The binder, a nanobody (VHH), covered a surface made of strands and neighboring loops on a TOBE domain-containing protein from Nitrospiraceae. Structures and outcomes alike were computed rather than measured, with each edit judged by how a prediction model rated the interface.

Target sequence: MISAQNQVKGRITNIQSGEAMSLVTIQAGDHTVVSAVTNHGVKGLALKANDSVTAVVKSTEAMLIKDGGAQIKISARNLFKGQVESIDKGEAMGFVKVSAGSLHLGAAITRQSLDEMQLAAGTPVTVAIKATEVMLIKE

Starting nanobody: QVQLQESGGGLVQPGGSLRLSCAASGSTFSVYAVGWYRQPPGKQREWVATINTDGDKVYADSVKGRFAISRDNAKNTVYLQMNDLKPEDTAVYYCNAQDFYGQSWGQGTQVTVSS

Predicted complex (target, then binder):
């Protein structure tokens, strides 16, 4: 078992402050990535607009939604439409790489899910990642 | 839910200028981070510039120094001033507004820089 990390470089375009948490929006190529960061973290890293950052997400925290015909409502703020690039099948887990415009994201899912979803290279999918699962590294 | 309408596109010679407008209706624009994107012929859409609710402005490297984004909250409008236009700036330009609930896109305005 190895959990791969997704690292997405970008620049902060907006910070929306709440009582305890802030939503930090990062422009990464043609996509926006949203991270939920504590207000303490925003101050501690001195995050501000135009800062260069890397968004980090564990592949085990990236979900895949197979495009079909049904709309689903989901609380994850980061939704990246793309297609399956490649699949590395293990006995218990599968590692799926997805191409979504300029982003290349990996998702680690169970082998059972991989088989049931009938994923193959070229299959349209959406990668879903909760804002709370996105960590930021200030560069 | 905000509704967006772009305008100000057209045909211009290299070195020329255009000002694009993104007018909002159905909601107050001041609560949104607003971005401009463009889709060149045969290419994927790419980000151009963003202005956030605090007025901070962030630009893609390819347009920095030539384009200026601005916001007029009284007119519920965001502008993109495009100077020193080049043939590679030819694209459909889209306005995008983002808040807590999601994104809204306009229908786009064509900019053509003829050589």
């Amino acid at each position: 078992m190895i959990s791969a990390q997704n690292q997405v470089k970008g620049r902060i375009t907006n910070i929306q402050s709440g009582e305890a948490m802030s939503l930090v929006t990062i422009q990464a190529g043609d996509h926006t990535v949203v991270s939920a960061v504590t207000n303490h973290g925003v101050k501690g890293l001195a995050l501000k607009a135009n800062d260069s950052v890397t968004a980090v997400v564990k592949s085990t925290e990236a979900m895949l939604i197979k495009d079909g015909g049904a709309q689903i409502k989901i609380s994850a703020r980061n939704l990246f439409k793309g297609q399956v690039e490649s699949i590395d099948k293990g006995e218990a887990m599968g590692f799926v790489k997805v191409s979504a415009g300029s982003l290349h994201l990996g998702a680690a899912i169970t082998r059972q899910s991989l088989d049931e979803m009938q994923l193959a290279a070229g299959t349209p999918v959406t990668v879903a990642i909760k804002a709370t699962e996105v960590m930021l590294i200030k560069e | 839910q905000v509704q967006l309408q772009e305008s100000g596109g057209g045909l211009v010679q290299p070195g020329g200028s255009l000002r694009l407008s993104c007018a909002a209706s159905g909601s107050t624009f001041s609560v949104y981070a607003v971005g401009w994107y463009r889709q060149p012929p045969g290419k994927q859409r790419e980000w151009v510039a963003t202005i956030n609710t605090d007025g901070d402005k962030v630009y893609a490297d390819s347009v920095k120094g030539r384009f200026a984004i601005s916001r007029d909250n009284a007119k519920n409008t965001v502008y993109l001033q495009m100077n020193d236009l080049k043939p590679e700036d030819t694209a459909v330009y889209y306005c995008n507004a983002q808040d807590f609930y999601g994104q809204s896109w306009g229908q786009g305005t064509q900019v053509t820089v003829s050589s």

Residues are numbered sequentially along each chain, without an antibody scheme. At the start, the binder's CDR2 lay against target R11, T13, N14, A49 and N50. Its framework residues Y37 and W47 met target Q27, and F100 in CDR3 rested on target Q16 and L23. Each candidate carried one edit to the current lead, initially the starting nanobody, and was compared with that lead.

## Candidate 1: T50N

T50N in CDR2 gave much lower predicted affinity. The binder's threonine had packed against target T13, whereas the asparagine variant could not be placed reliably on the target. Threonine's compact, branched shape and methyl group may have supplied a fit that a polar amide could not.

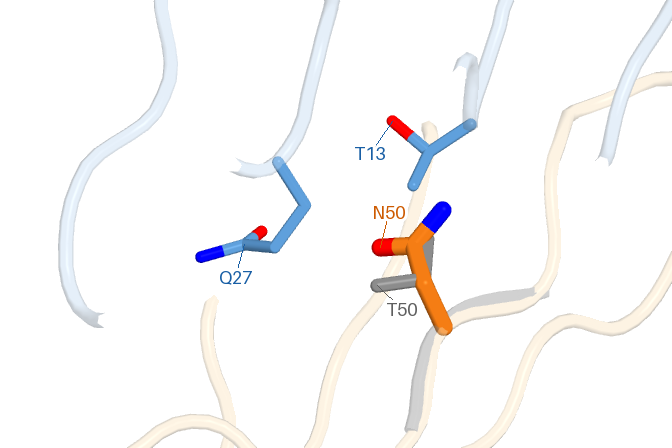
T50N, laid onto the earlier pose near target T13 and Q27, with the old side chain gray, the new one orange and target residues blue. In every panel, a dashed line is a polar contact in that particular model; the text goes by what most predictions agree on, which may be fewer bonds.

## Candidate 2: T53Y

The calculation strongly disfavored T53Y, also in CDR2. Threonine had only grazed target N14, and with tyrosine no dependable binding pose emerged. A position with little contact can still be short of space, and the ring was plausibly too bulky here.

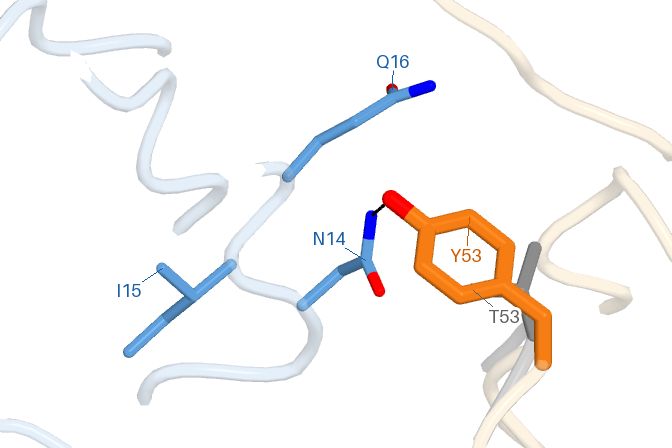
T53Y with target N14, I15 and Q16.

## Candidate 3: D56E

Predicted affinity was lower with D56E. This CDR2 aspartate had rested against target A49, and glutamate left the pose uncertain. Because the charge was preserved, the extra methylene was the likely problem, shifting the carboxylate away from a spot that suited it.

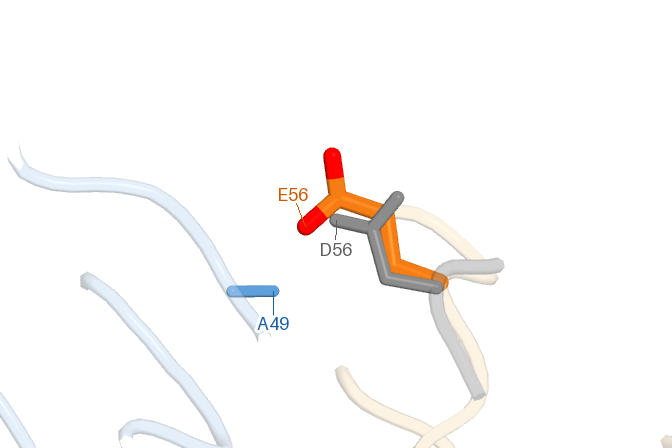
D56E beside target A49.

## Candidate 4: G102L

G102L in CDR3 left predicted affinity about the same and was not kept. Leucine, like glycine, only brushed target R77, while binder A33 lost its packing against target N14. The added hydrophobic bulk apparently found nothing useful to cover.

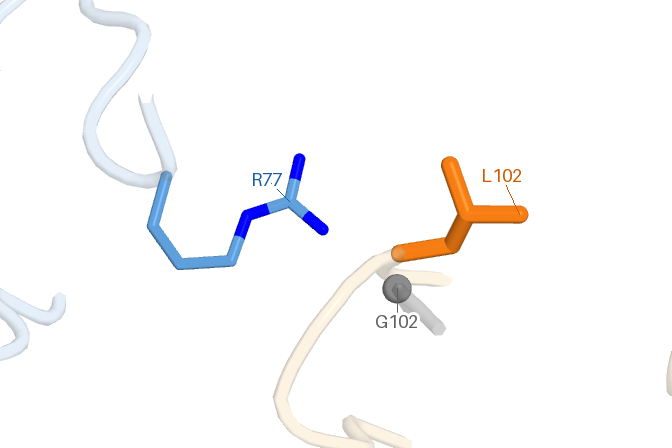
G102L near target R77.

## Candidate 5: D56N

With D56N, predicted affinity fell sharply. In place of an aspartate seated against target A49, the model offered no trustworthy pose. Asparagine has nearly the same shape but no charge. Together with the glutamate result, this suggested that both charge and short reach mattered, although the contact with an alanine did not explain the need for charge.

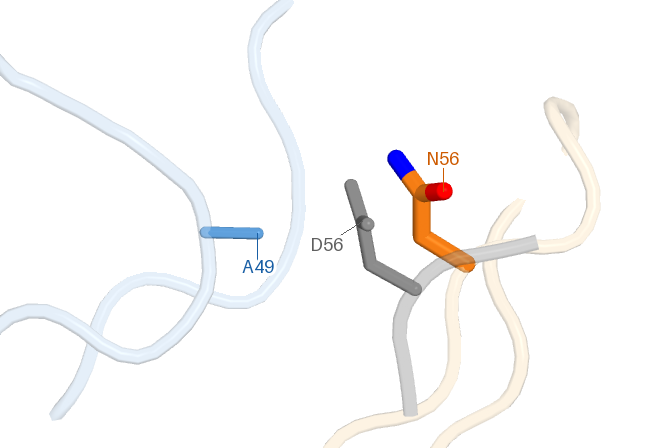
D56N beside target A49.

## Candidate 6: D54K

D54K in CDR2 was favored by the calculation and became the current lead. Aspartate had made no consistent contact with the target, whereas lysine just reached target I15. Binder A33 meanwhile stopped packing against target N14. A long, positively charged side chain may suit the nearby backbone carbonyls better than an acid does, but so light a contact did not establish the cause.

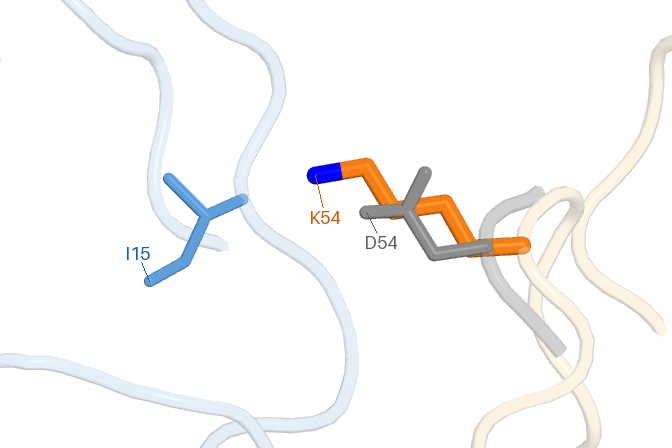
D54K near target I15.

## Candidate 7: Y59M

Y59M, at the end of CDR2, made no appreciable difference to predicted affinity, so tyrosine stayed. Both residues formed a hydrogen bond to target R11 through their own backbone. Such a bond can survive a change of side chain, which probably explained the tolerance.

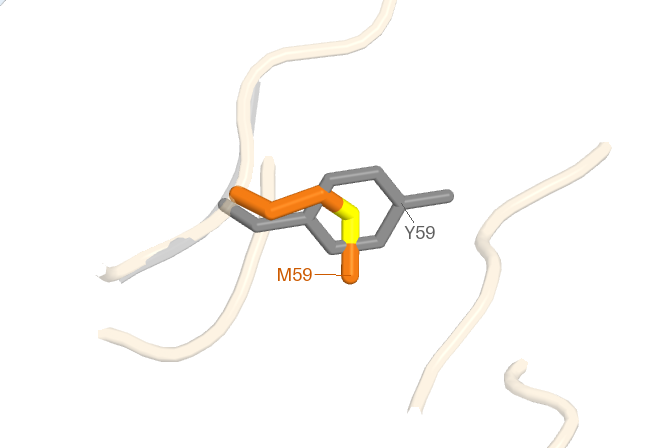
Y59M, with no target residue close enough to be drawn.

## Candidate 8: T50G

T50G was heavily disfavored by the calculation. It removed the binder side chain that had packed against target T13, and the complex no longer had a well-defined pose. Glycine could leave a gap and loosen the backbone. Since asparagine had also fared badly, the site seemed to need threonine's particular shape.

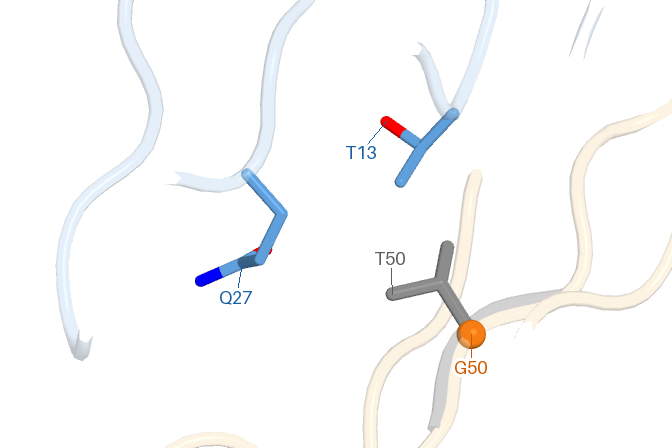
T50G, laid onto the earlier pose near target T13 and Q27.

## Candidate 9: Y59F

Predicted affinity held steady with Y59F, and the lead was unchanged. The binder's backbone hydrogen bond to target R11 persisted without the tyrosine hydroxyl. As with methionine, the main chain appeared to be doing the work.

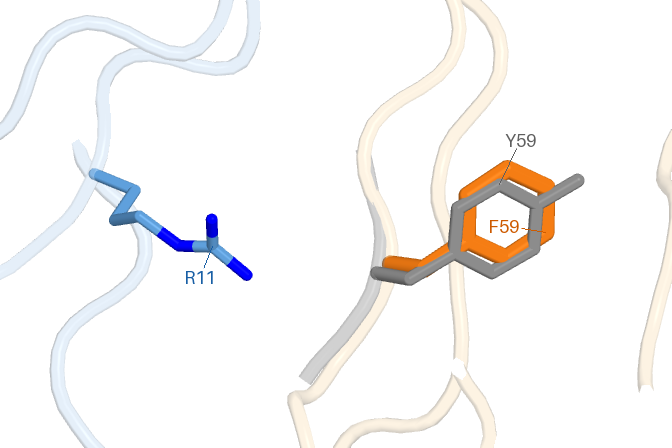
Y59F near target R11.

## Candidate 10: F100L

The calculation was indifferent to F100L in CDR3, which was not carried forward. In the current lead, phenylalanine packed against target Q16 and L23, and its backbone formed a hydrogen bond to target R77. Leucine kept the bond but lost the packing, suggesting that the ring's contacts contributed little.

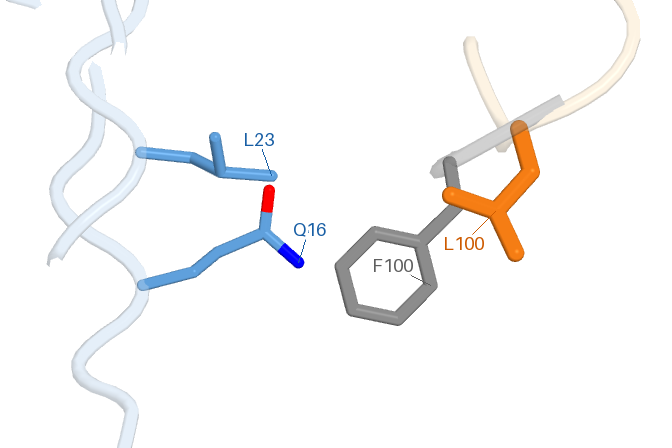
F100L with target Q16 and L23.

## Candidate 11: V58L

V58L in CDR2 brought a large drop in predicted affinity. Valine had nestled among target R11, T13 and N50, but no reliable pose was found with leucine. Both are hydrophobic, so shape was the likelier cause: leucine is longer and branches farther from the backbone, which may have crowded this snug site.

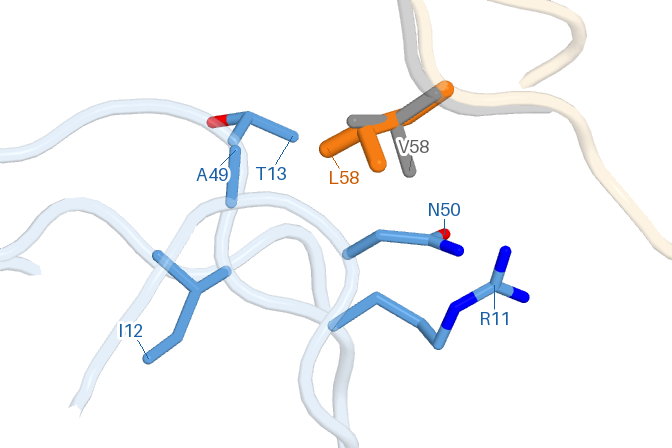
V58L, laid onto the earlier pose among target R11, I12, T13, A49 and N50.

## Candidate 12: Q103H

Predicted affinity was higher with Q103H in CDR3, and this candidate became the current lead, carrying D54K with it. Glutamine had scarcely met target T32, whereas histidine packed against it. A flat, polar ring may have offered a firmer surface than a flexible amide while still suiting a threonine neighbor.

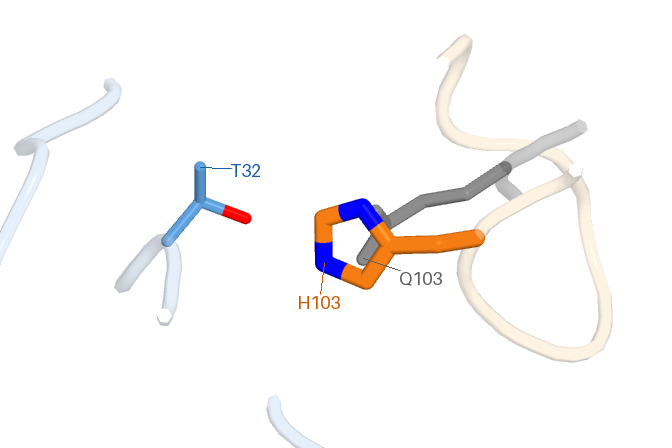
Q103H beside target T32.

## Candidate 13: V34M

V34M in CDR1 was neutral in the calculation and was set aside. Neither valine nor methionine made a lasting contact with the target, consistent with a position that usually faces the nanobody's core. Binder Y37 lost its packing against target Q27 without an evident penalty.

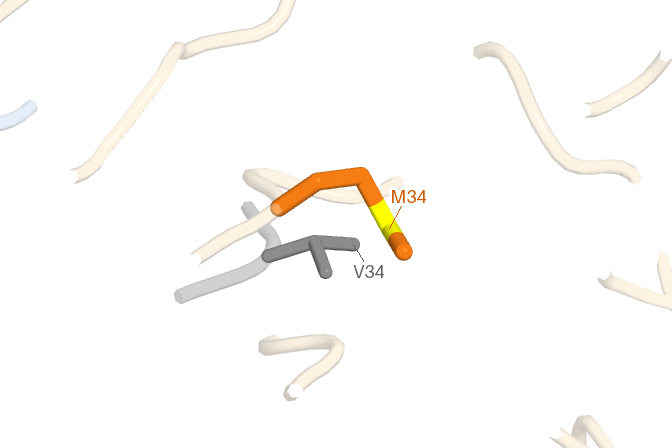
V34M, with no target residue close enough to be drawn.

## Candidate 14: N52D

Far lower predicted affinity followed N52D in CDR2. The asparagine had formed hydrogen bonds to the backbone of target T13 and to target N14, and had also packed against N14. With aspartate, the model could not settle on a pose. An amide can both donate and accept hydrogen bonds, while a carboxylate only accepts, so the edit probably removed a needed donor and placed a charge against the strand.

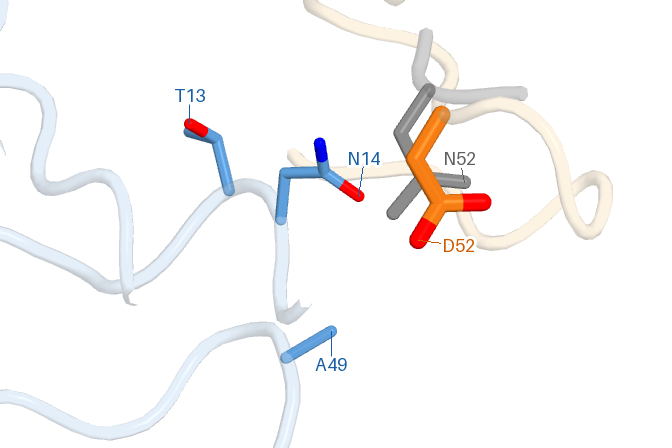
N52D with target T13, N14 and A49.

## Candidate 15: H103L

H103L was disfavored by the calculation, so histidine remained in CDR3. Its packing against target T32 dwindled to a glancing contact with leucine. Glutamine had likewise made little contact, which suggested that the ring's shape counted for more than polarity or hydrophobicity alone.

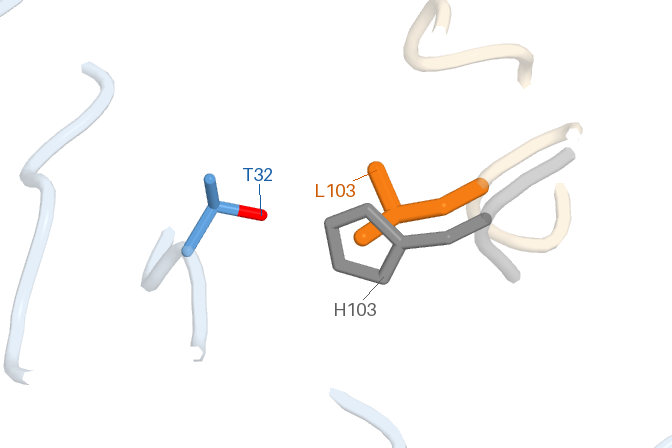
H103L beside target T32.

## Candidate 16: Y101R

Y101R in CDR3 yielded much the same predicted affinity and was not adopted. Neither side chain engaged the target consistently. Exchanging an aromatic ring for a positive charge presumably mattered little because neither had a partner.

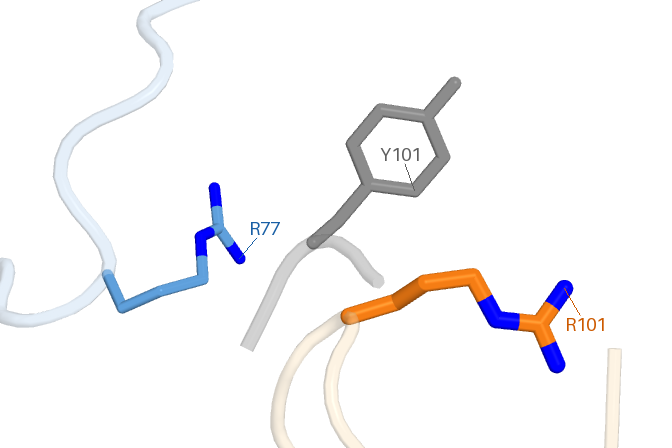
Y101R near target R77, with the old binder laid onto the new pose.

## Candidate 17: T53S

The calculation favored T53S in CDR2, making it the current lead alongside the retained D54K and Q103H. Neither threonine nor serine held a contact with the target in this comparison, but binder Y32 in CDR1 gained packing against target N14. Removing a methyl group may have let the neighboring loops settle closer. That indirect explanation also fitted the poor result with bulky tyrosine.

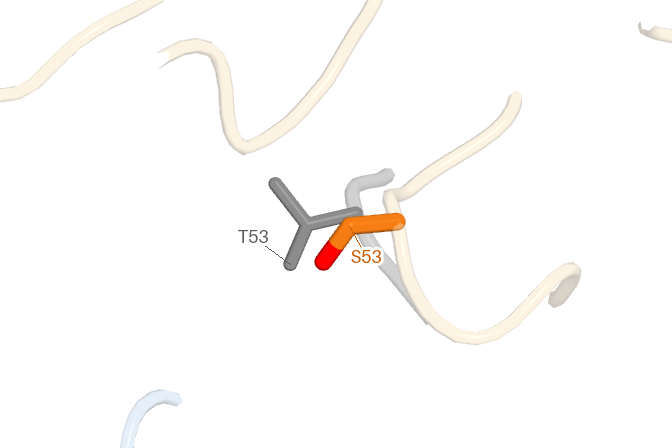
T53S, with no target residue close enough to be drawn.

## Candidate 18: F100W

F100W in CDR3 lowered predicted affinity and was discarded. Phenylalanine in the current lead packed against target Q16, and tryptophan reached target L23 as well, so the contacts did not explain the loss. As the smaller leucine had been tolerated, the larger ring may have been awkward to accommodate.

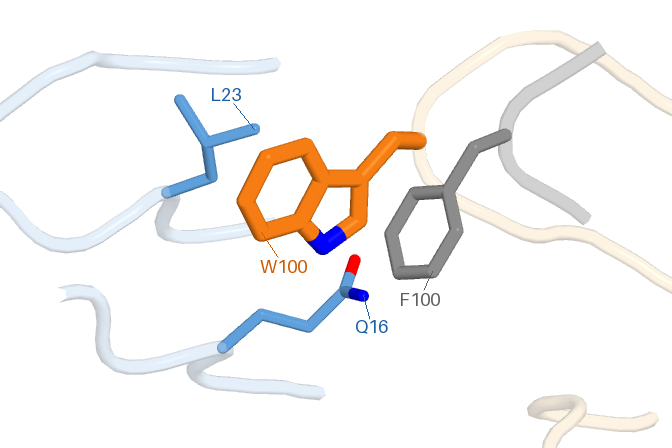
F100W with target Q16 and L23.

## What the target wants from a binder

The best design overall combined T53S/D54K/Q103H. Its predicted affinity was far higher than that of the starting nanobody, and its interface was modelled with confidence.

Final nanobody: QVQLQESGGGLVQPGGSLRLSCAASGSTFSVYAVGWYRQPPGKQREWVATINSKGDKVYADSVKGRFAISRDNAKNTVYLQMNDLKPEDTAVYYCNAQDFYGHSWGQGTQVTVSS

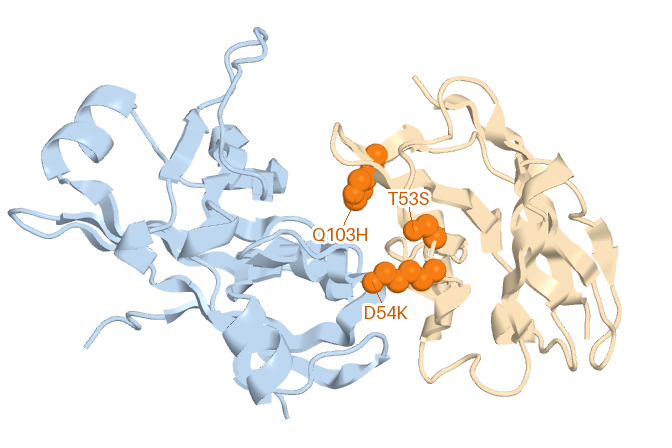
The final complex, with the target pale blue, the binder pale orange and the side chains of T53S/D54K/Q103H as orange spheres.

The predictions favored a close fit between CDR2 and the target strand running from R11 to Q16. On the binder, this called for compact, branched side chains at T50 and V58, both against target T13, an amide at N52 to bond with the T13 backbone and N14, and a short acid at D56 beside target A49.

Around that core, the calculation preferred a small serine at binder position 53, a histidine ring at 103 against target T32, and lysine at 54, which formed a hydrogen bond to the target's I15 backbone in the final model. Other binder contacts in that model went untested by edits: Y32 lay on target N14, Y37 and W47 met target Q27, and D61 formed a salt bridge with target R11.

Binder position 59 bonded through its backbone and accepted methionine or phenylalanine, position 100 accepted leucine, and the edits at 34, 101 and 102 made little computed difference. The predictions argued against added bulk at binder positions 53, 58 and 100, lengthening or neutralizing D56, putting an acid at 52, and giving up either the threonine at 50 or the ring at 103.